# Antibody Fv variants against a phage protein from Enterobacterales

Target, a phage protein from Enterobacterales: MMNNTKLKESACDELIYATSILNIIINDNVMPSDNMFNAIESAVANIERAKENVSSINTDKSPKPIGKIKISDNDTIETAVGCILNTLETAINLKVAEESGHIKNYDIQITNLIQSAKLNLETVYEKVSFTEA

Starting Fv, numbered sequentially along each chain: VH: EVQLVQSGAEVKKPGASVKVSCKASGYPFTFYRMHWVRQAPGQGLEWIGYIIPYFGRATYRRKFQGRVTMTADTSTSTVYMELSSLRSEDTAVYYCARLRFPGRRDDKGDYWGQGTLVTVSS VL: DVQVTQSPSSLSASVGDRVTITCRSSQSLEDDDGDNDLSWYLHKPGKAPQLLIYEASNRASGVPDRFSGSGSGTDFTLTISSLQPEDFATYYCQQRYDGILTFGQGTKVEIK

A model of the two together, with the target as the first chain:
């Protein structure tokens, strides 16, 4: 028995946590770099668990009439998650390069990358929350 | 220390609306759903719904759909539940609660507000 | 909607008694991992409900060992192995199914 509602609820819960973490990061002007790295790592773990839960959802049990064709949200969500994870990896790499002295004055670009990941993650949440269980 | 502090008791007439507040402290407010549960005199516990404060999105039990509205103010860490078209059977103690969610590793348990008595009488 | 039914509605017992309360769901609560989203609460007048058992059999933090939960699928049991004076209260099961939480009607445990 596939419990699609439980998988959807768990995925939504992980996404709530991840979006909240990223929001804290972008609004904390004085966050130490170690705290930022740990927070992003935690958000990534949430995102990966949400992706796994969504990929396990059986869409054949849609509450809408069976004859209505739905594009698989798993494929769209998987692509969006990949972009979000790459964006967060880029933000981390820029922060490491800035701390090592290889680049300077990238705080705005790092914040913008994290903000972009957060906004895309909010879109993923909306898609998951509207997924038929 | 997690605390949920609710607004004070209300007396309303049938047909009116009531808005109960629940101020959260001691935890990251936007990380968790907030539930509302009520108990009418001599009756059992009845779940009303929850809100997700970060997204401002609520889910209601079908019985309350159309009469209940939940909102959140993240700047004050406060959720609100408004119940309209009040009837005498809406007389109850209303609780906000941060309920344990399955699969969360921090396993901090439930946290409940002190309750708000709403009395609906002619 | 999925329903949950408790039994008995009330019972009288003495300190030291073994008490058993049952909860039956109209739908199986068991997921693919074998977990059941069924909780037990204790509620006293004038106080907030207290979580005792989550996921059918796990005691919540700070809950004494005399409280135990069992069951799976549609049938669940709360057992109090040796009733204490503070255990006289109303007990509720609570299920989560399809994103909706539902409480049983309650079981009042009274002093004999």
């Amino acid at each position: 028995m596939m419990n699609n509602t439980k998988l959807k609820e768990s995925a939504c819960d992980e996404l709530i946590y991840a979006t909240s973490i990223l929001n804290i990061i972008i609004n904390d002007n004085v966050m130490p770099s170690d705290n930022m790295f740990n927070a992003i790592e935690s958000a990534v773990a949430n995102i990966e668990r949400a992706k796994e839960n969504v990929s396990s959802i059986n869409t054949d049990k849609s509450p809408k009439p069976i004859g209505k064709i739905k594009i698989s949200d798993n494929d769209t969500i998987e692509t969006a998650v990949g972009c979000i994870l790459n964006t967060l990896e880029t933000a981390i790499n820029l922060k490491v390069a800035e701390e090592s002295g290889h680049i300077k004055n990238y705080d705005i670009q790092i914040t913008n990358l994290i903000q972009s990941a957060k906004l895309n993650l909010e879109t993923v949440y909306e898609k998951v929350s509207f997924t038929e269980a | 220390e997690v605390q949920l502090v609710q607004s004070g008791a209300e007396v309303k007439k049938p047909g009116a609306s009531v808005k109960v507040s629940c101020k959260a402290s001691g935890y990251p407010f936007t990380f968790y759903r907030m539930h509302w549960v009520r108990q009418a005199p001599g009756q059992g516990l009845e779940w009303i719904g929850y809100i997700i404060p970060y997204f401002g999105r609520a889910t209601y039990r079908r019985k309350f759909q159309g009469r209940v509205t939940m909102t959140a103010d993240t700047s004050t860490s406060t959720v609100y539940m408004e119940l309209s078209s009040l009837r005498s059977e809406d007389t109850a103690v209303y609780y906000c609660a941060r309920l344990r969610f399955p699969g969360r590793r921090d396993d901090k348990g439930d946290y409940w507000g002190q309750g708000t008595l709403v009395t609906v009488s002619s | 909607d999925v329903q949950v039914t408790q039994s008995p509605s009330s019972l009288s017992a003495s300190v030291g008694d073994r008490v058993t309360i049952t909860c039956r769901s109209s739908q199986s609560l068991e997921d693919d991992d074998g977990d059941n989203d069924l909780s037990w609460y204790l509620h006293k007048p004038g106080k907030a409900p207290q979580l005792l058992i989550y996921e059918a059999s796990n005691r919540a933090s700070g809950v004494p060992d005399r409280f135990s939960g069992s069951g799976s699928g549609t049938d669940f049991t709360l057992t109090i192995s040796s009733l204490q004076p503070e255990d006289f209260a109303t007990y509720y099961c609570q299920q989560r199914y399809d994103g909706i939480l539902t409480f049983g009607q309650g079981t009042k445990v009274e002093i004999k």

All structures are computed, and each effect on binding reflects how a structure prediction model rates the interface, not a measurement.

## Step 1. Heavy p.Tyr54Lys

Heavy p.Tyr54Lys gives much lower predicted affinity. In the parent sequence, this CDR-H2 tyrosine lies against target Thr19, Ser20, Asn23 and Glu122, and hydrogen-bonds to Glu122. The variant cannot be placed reliably on the target. Although lysine could in principle pair with the glutamate, a flexible, charged side chain probably covers this helical surface poorly.

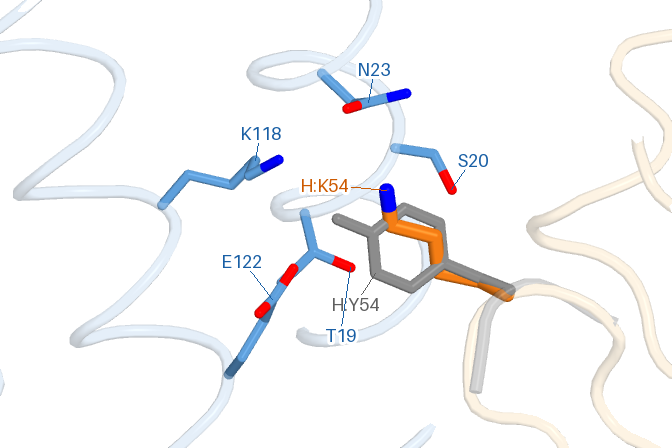
Heavy p.Tyr54Lys on the parent pose, with the old side chain gray, the new one orange, and target Thr19, Ser20, Asn23, Lys118 and Glu122 blue. Here and below, any dashes link polar atoms that lie close in one sampled model; the text goes by what most predictions agree on, which may be fewer bonds.

## Step 2. Light p.Gly99Asn

With light p.Gly99Asn, predicted affinity is far lower. The backbone of this CDR-L3 glycine hydrogen-bonds to target Glu9, whereas the variant has no dependable binding geometry. Adding a side chain may crowd that close approach or change the shape of the loop.

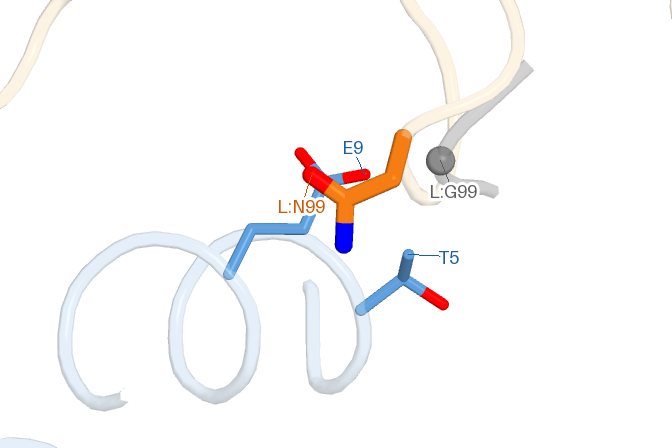
Light p.Gly99Asn on the parent pose, with target Thr5 and Glu9.

## Step 3. Heavy p.Arg33Glu

Heavy p.Arg33Glu leaves predicted affinity essentially unchanged. Arg33, in CDR-H1, hydrogen-bonds to the backbone of target Glu9; the glutamate instead touches target Ser100, with the Fv in a different pose. The result therefore does not show that the original interface tolerates the charge reversal, and the swap is not kept.

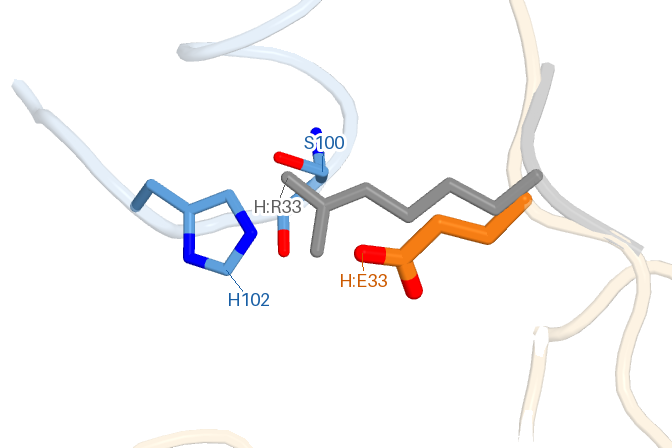
Heavy p.Arg33Glu, with the parent laid onto the variant's pose beside target Ser100 and His102.

## Step 4. Light p.Asp98Tyr

Light p.Asp98Tyr lowers predicted affinity sharply. The CDR-L3 aspartate rests against target Thr5 and hydrogen-bonds to it. No trustworthy complex emerges with tyrosine, whose large ring may be unable to reproduce this short polar contact.

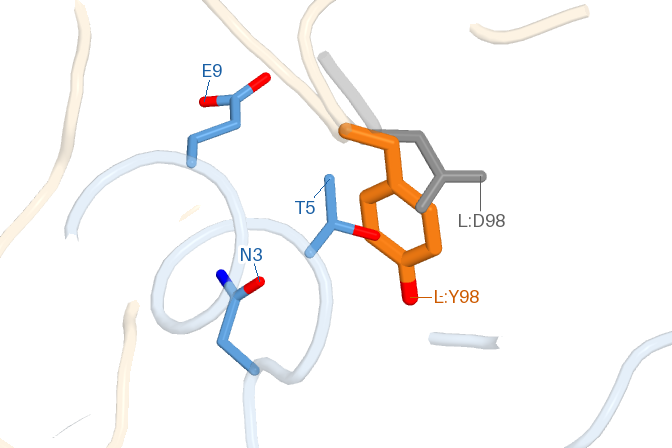
Light p.Asp98Tyr on the parent pose, with target Asn3, Thr5 and Glu9.

## Step 5. Heavy p.Phe31Tyr

For heavy p.Phe31Tyr, predicted affinity is much lower. This CDR-H1 phenylalanine sits among target Tyr17, Ser20, Ile21 and Ile24, a largely hydrophobic patch. Tyrosine adds only a hydroxyl, yet the placement of the Fv becomes uncertain, suggesting that the patch lacks room or a partner for that polar group.

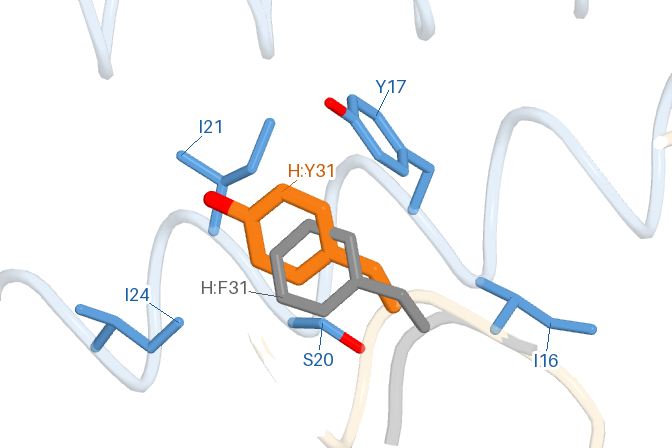
Heavy p.Phe31Tyr with target Ile16, Tyr17, Ser20, Ile21 and Ile24.

## Step 6. Heavy p.Arg57Leu

The swap heavy p.Arg57Leu brings a large drop in predicted affinity. From CDR-H2, the arginine hydrogen-bonds to target Ser129 and leans on target Phe130. Leucine is shorter and has no polar tip, which may explain why the variant finds no convincing position.

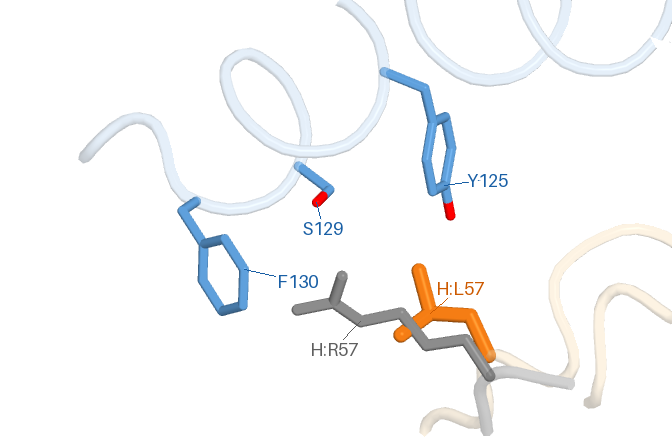
Heavy p.Arg57Leu on the parent pose, with target Tyr125, Ser129 and Phe130.

## Step 7. Heavy p.Phe55Leu

Heavy p.Phe55Leu has far lower predicted affinity than the parent sequence. The CDR-H2 ring bridges target Ile16 and Thr19 on one helical segment and Glu122 and Tyr125 on another. The leucine complex is too uncertain to interpret, but a smaller side chain plausibly spans this gap less well.

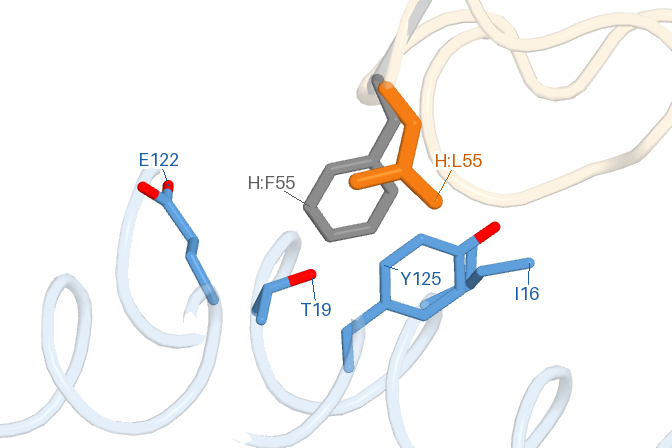
Heavy p.Phe55Leu on the parent pose, with target Ile16, Thr19, Glu122 and Tyr125.

## Step 8. Heavy p.Phe31Ile

After heavy p.Phe31Ile, predicted affinity is much lower. The ring's contacts with target Tyr17, Ser20, Ile21 and Ile24 give way to an ill-defined interface. Hydrophobicity alone seems insufficient here, as branched isoleucine lacks the reach and flat face of phenylalanine.

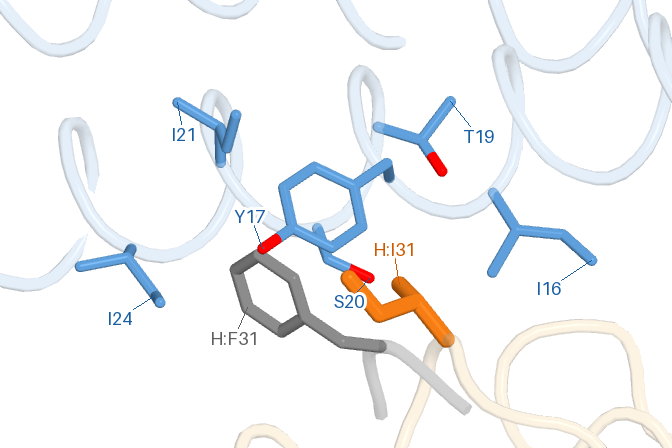
Heavy p.Phe31Ile on the parent pose, with target residues including Tyr17, Ser20, Ile21 and Ile24.

## Step 9. Heavy p.Phe31Ser

Heavy p.Phe31Ser greatly lowers predicted affinity. The model cannot settle on a bound arrangement, and small, polar serine would presumably leave target Tyr17, Ile21 and Ile24 without the cover that the ring provides.

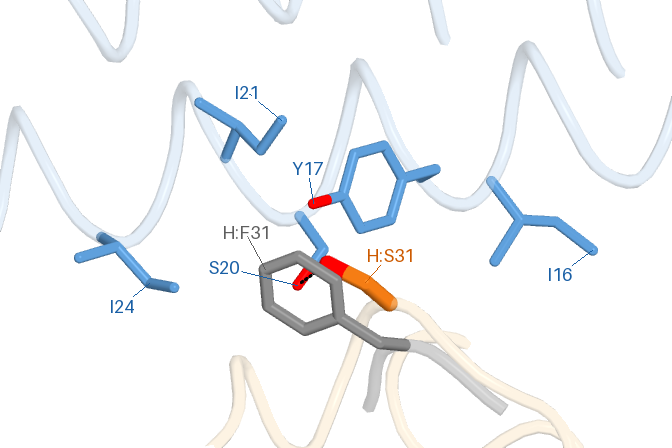
Heavy p.Phe31Ser with target Ile16, Tyr17, Ser20, Ile21 and Ile24.

## Step 10. Light p.Asp98Gly

With light p.Asp98Gly, predicted affinity falls steeply. Glycine removes the side chain beside target Thr5, and the binding mode becomes unreliable. Since tyrosine also fares poorly, excess bulk cannot be the whole explanation; the polar chemistry of aspartate, or its influence on loop shape, probably matters.

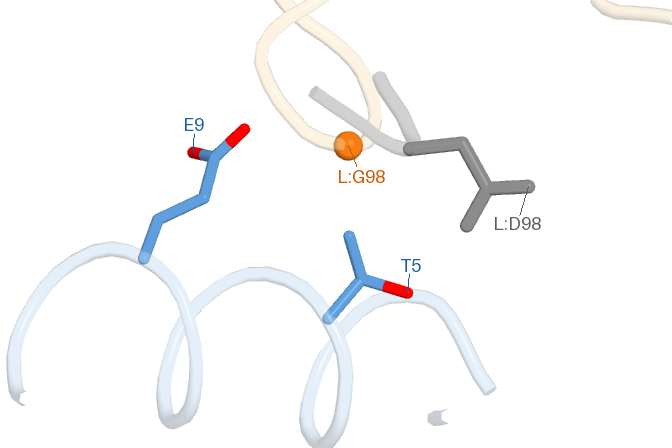
Light p.Asp98Gly with target Thr5 and Glu9.

## Step 11. Heavy p.Phe55Ile

Heavy p.Phe55Ile yields far lower predicted affinity, so the starting Fv is still the parent sequence. No credible interface replaces the ring's contacts with target Ile16, Thr19, Glu122 and Tyr125. Together with leucine, this suggests that the site prefers a broad aromatic surface to an aliphatic one.

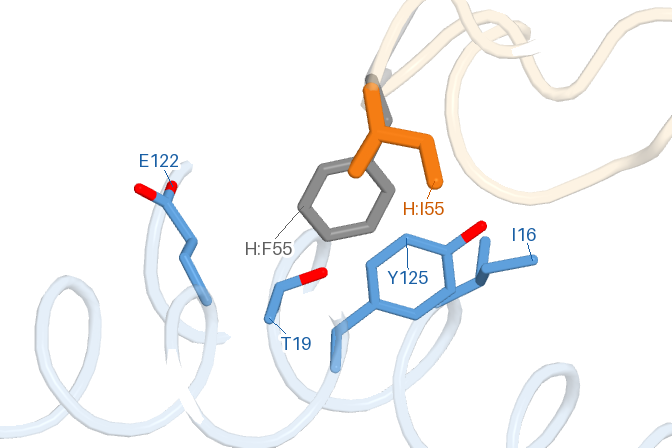
Heavy p.Phe55Ile on the parent pose, with target Ile16, Thr19, Glu122 and Tyr125.

## Step 12. Heavy p.Ile52Val

Heavy p.Ile52Val gives much higher predicted affinity, and this variant becomes the parent sequence. Both residues contact target Ile16 from CDR-H2, valine being one carbon smaller. Elsewhere, heavy Arg105 is no longer near target Arg49, removing a possible repulsion. The smaller side chain may let the Fv seat more comfortably, but the local contacts do not explain so large a gain.

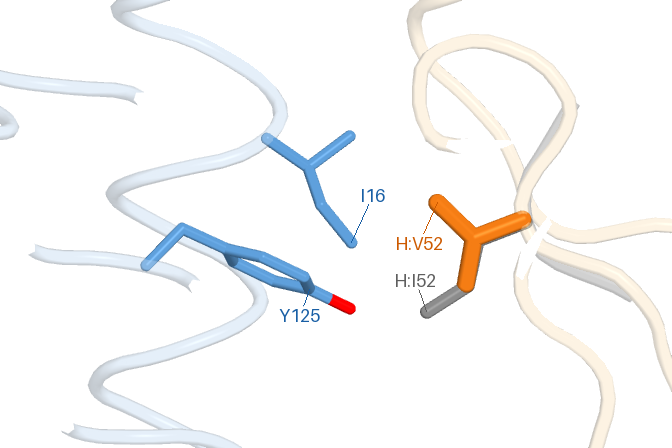
Heavy p.Ile52Val with target Ile16 and Tyr125.

## Step 13. Light p.Glu30Ser

For light p.Glu30Ser, predicted affinity is about the same, and the swap is not carried forward. Neither residue at this CDR-L1 position makes a consistent contact with the target, which probably explains why losing the charge matters little.

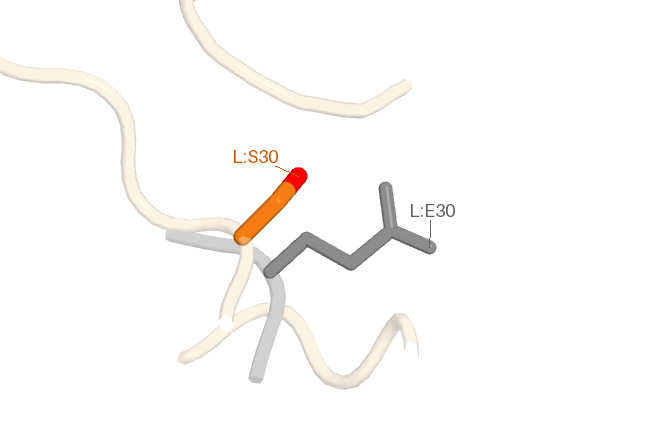
Light p.Glu30Ser, with no target residue near enough to draw.

## Step 14. Heavy p.Tyr54Ile

With heavy p.Tyr54Ile, predicted affinity is higher, and the swap joins heavy Val52 in the parent sequence. Isoleucine keeps the contacts with target Thr19, Ser20 and Asn23, gives up Glu122 and its hydrogen bond, and reaches Ile16. Nearby, heavy Phe55 gains target Leu15, while heavy Arg57 trades target Phe130 for Tyr125.

The hydrogen bond thus appears dispensable, and closer nonpolar packing may account for the gain. This also fits step 1, where charged lysine is a poor substitute, although that step has a different parent sequence.

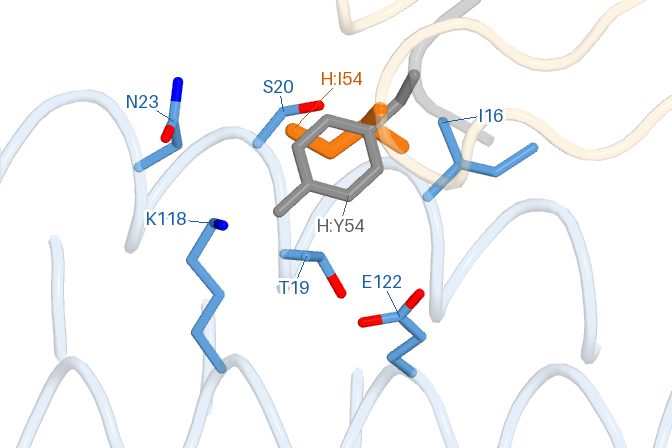
Heavy p.Tyr54Ile with target Ile16, Thr19, Ser20, Asn23, Lys118 and Glu122.

## Step 15. Heavy p.Phe55Leu

Heavy p.Phe55Leu, now made alongside heavy Val52 and Ile54, lowers predicted affinity and is not kept. Leucine retains target Glu122 and Tyr125 but loses Leu15, Ile16 and Thr19. Heavy Ile54 also loses touch with target Ile16 and Ser20. The penalty is milder than in step 7, and the contacts support the idea that the ring is needed to reach both helical segments.

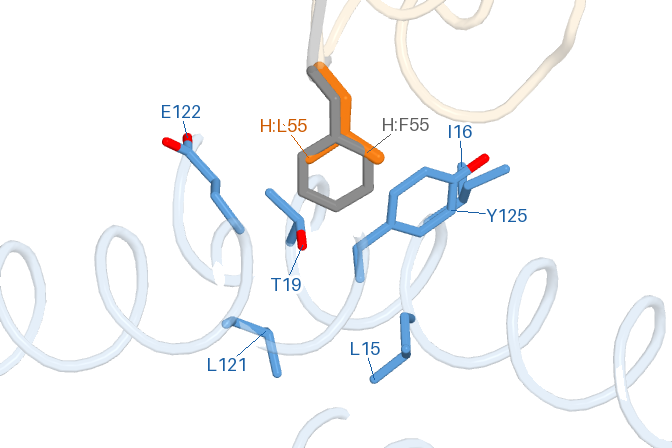
Heavy p.Phe55Leu with target Leu15, Ile16, Thr19, Leu121, Glu122 and Tyr125.

## Final design and target preferences

The best design carries heavy p.Ile52Val + p.Tyr54Ile and has much higher predicted affinity than the starting Fv.

Final sequence: VH: EVQLVQSGAEVKKPGASVKVSCKASGYPFTFYRMHWVRQAPGQGLEWIGYIVPIFGRATYRRKFQGRVTMTADTSTSTVYMELSSLRSEDTAVYYCARLRFPGRRDDKGDYWGQGTLVTVSS VL: DVQVTQSPSSLSASVGDRVTITCRSSQSLEDDDGDNDLSWYLHKPGKAPQLLIYEASNRASGVPDRFSGSGSGTDFTLTISSLQPEDFATYYCQQRYDGILTFGQGTKVEIK

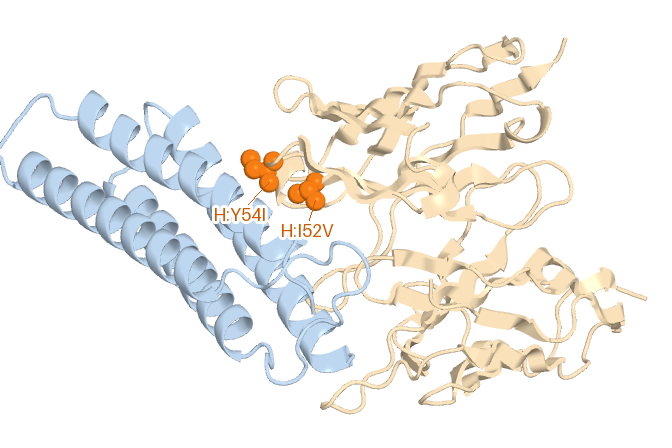
The final complex, with the target pale blue, the binder pale orange, and the side chains of heavy Val52 and Ile54 as orange spheres.

The predictions favor a hydrophobic heavy-chain core against the target helices. Phenylalanine is preferred at heavy 31, facing target Tyr17, Ile21 and Ile24, and at heavy 55, bridging target Leu15, Ile16 and Thr19 to Glu122 and Tyr125. Compact aliphatic residues suit the space around target Ile16: valine at heavy 52 and isoleucine at heavy 54.

Around this core, they favor a long, basic side chain at heavy 57, where arginine pairs with target Glu126 in the final model. They also favor light Gly99, whose backbone bonds to target Glu9, and light Asp98, which meets target Thr5 and Lys8 despite lying near the like-charged Glu9.

Other modelled polar contacts are untested by swaps: heavy Thr30 with target Ser20, heavy Arg104 with target Asp13, light Asp31 and Asp33 with target Lys6, and light Arg96 with target Glu9. Heavy Arg33 also pairs with target Asp13, and reversing its charge in the starting Fv changes the pose without predicted benefit.

The predictions argue against smaller side chains at either core phenylalanine, a ring hydroxyl at heavy 31, lysine at heavy 54, leucine at heavy 57, tyrosine or glycine at light 98, and asparagine at light 99.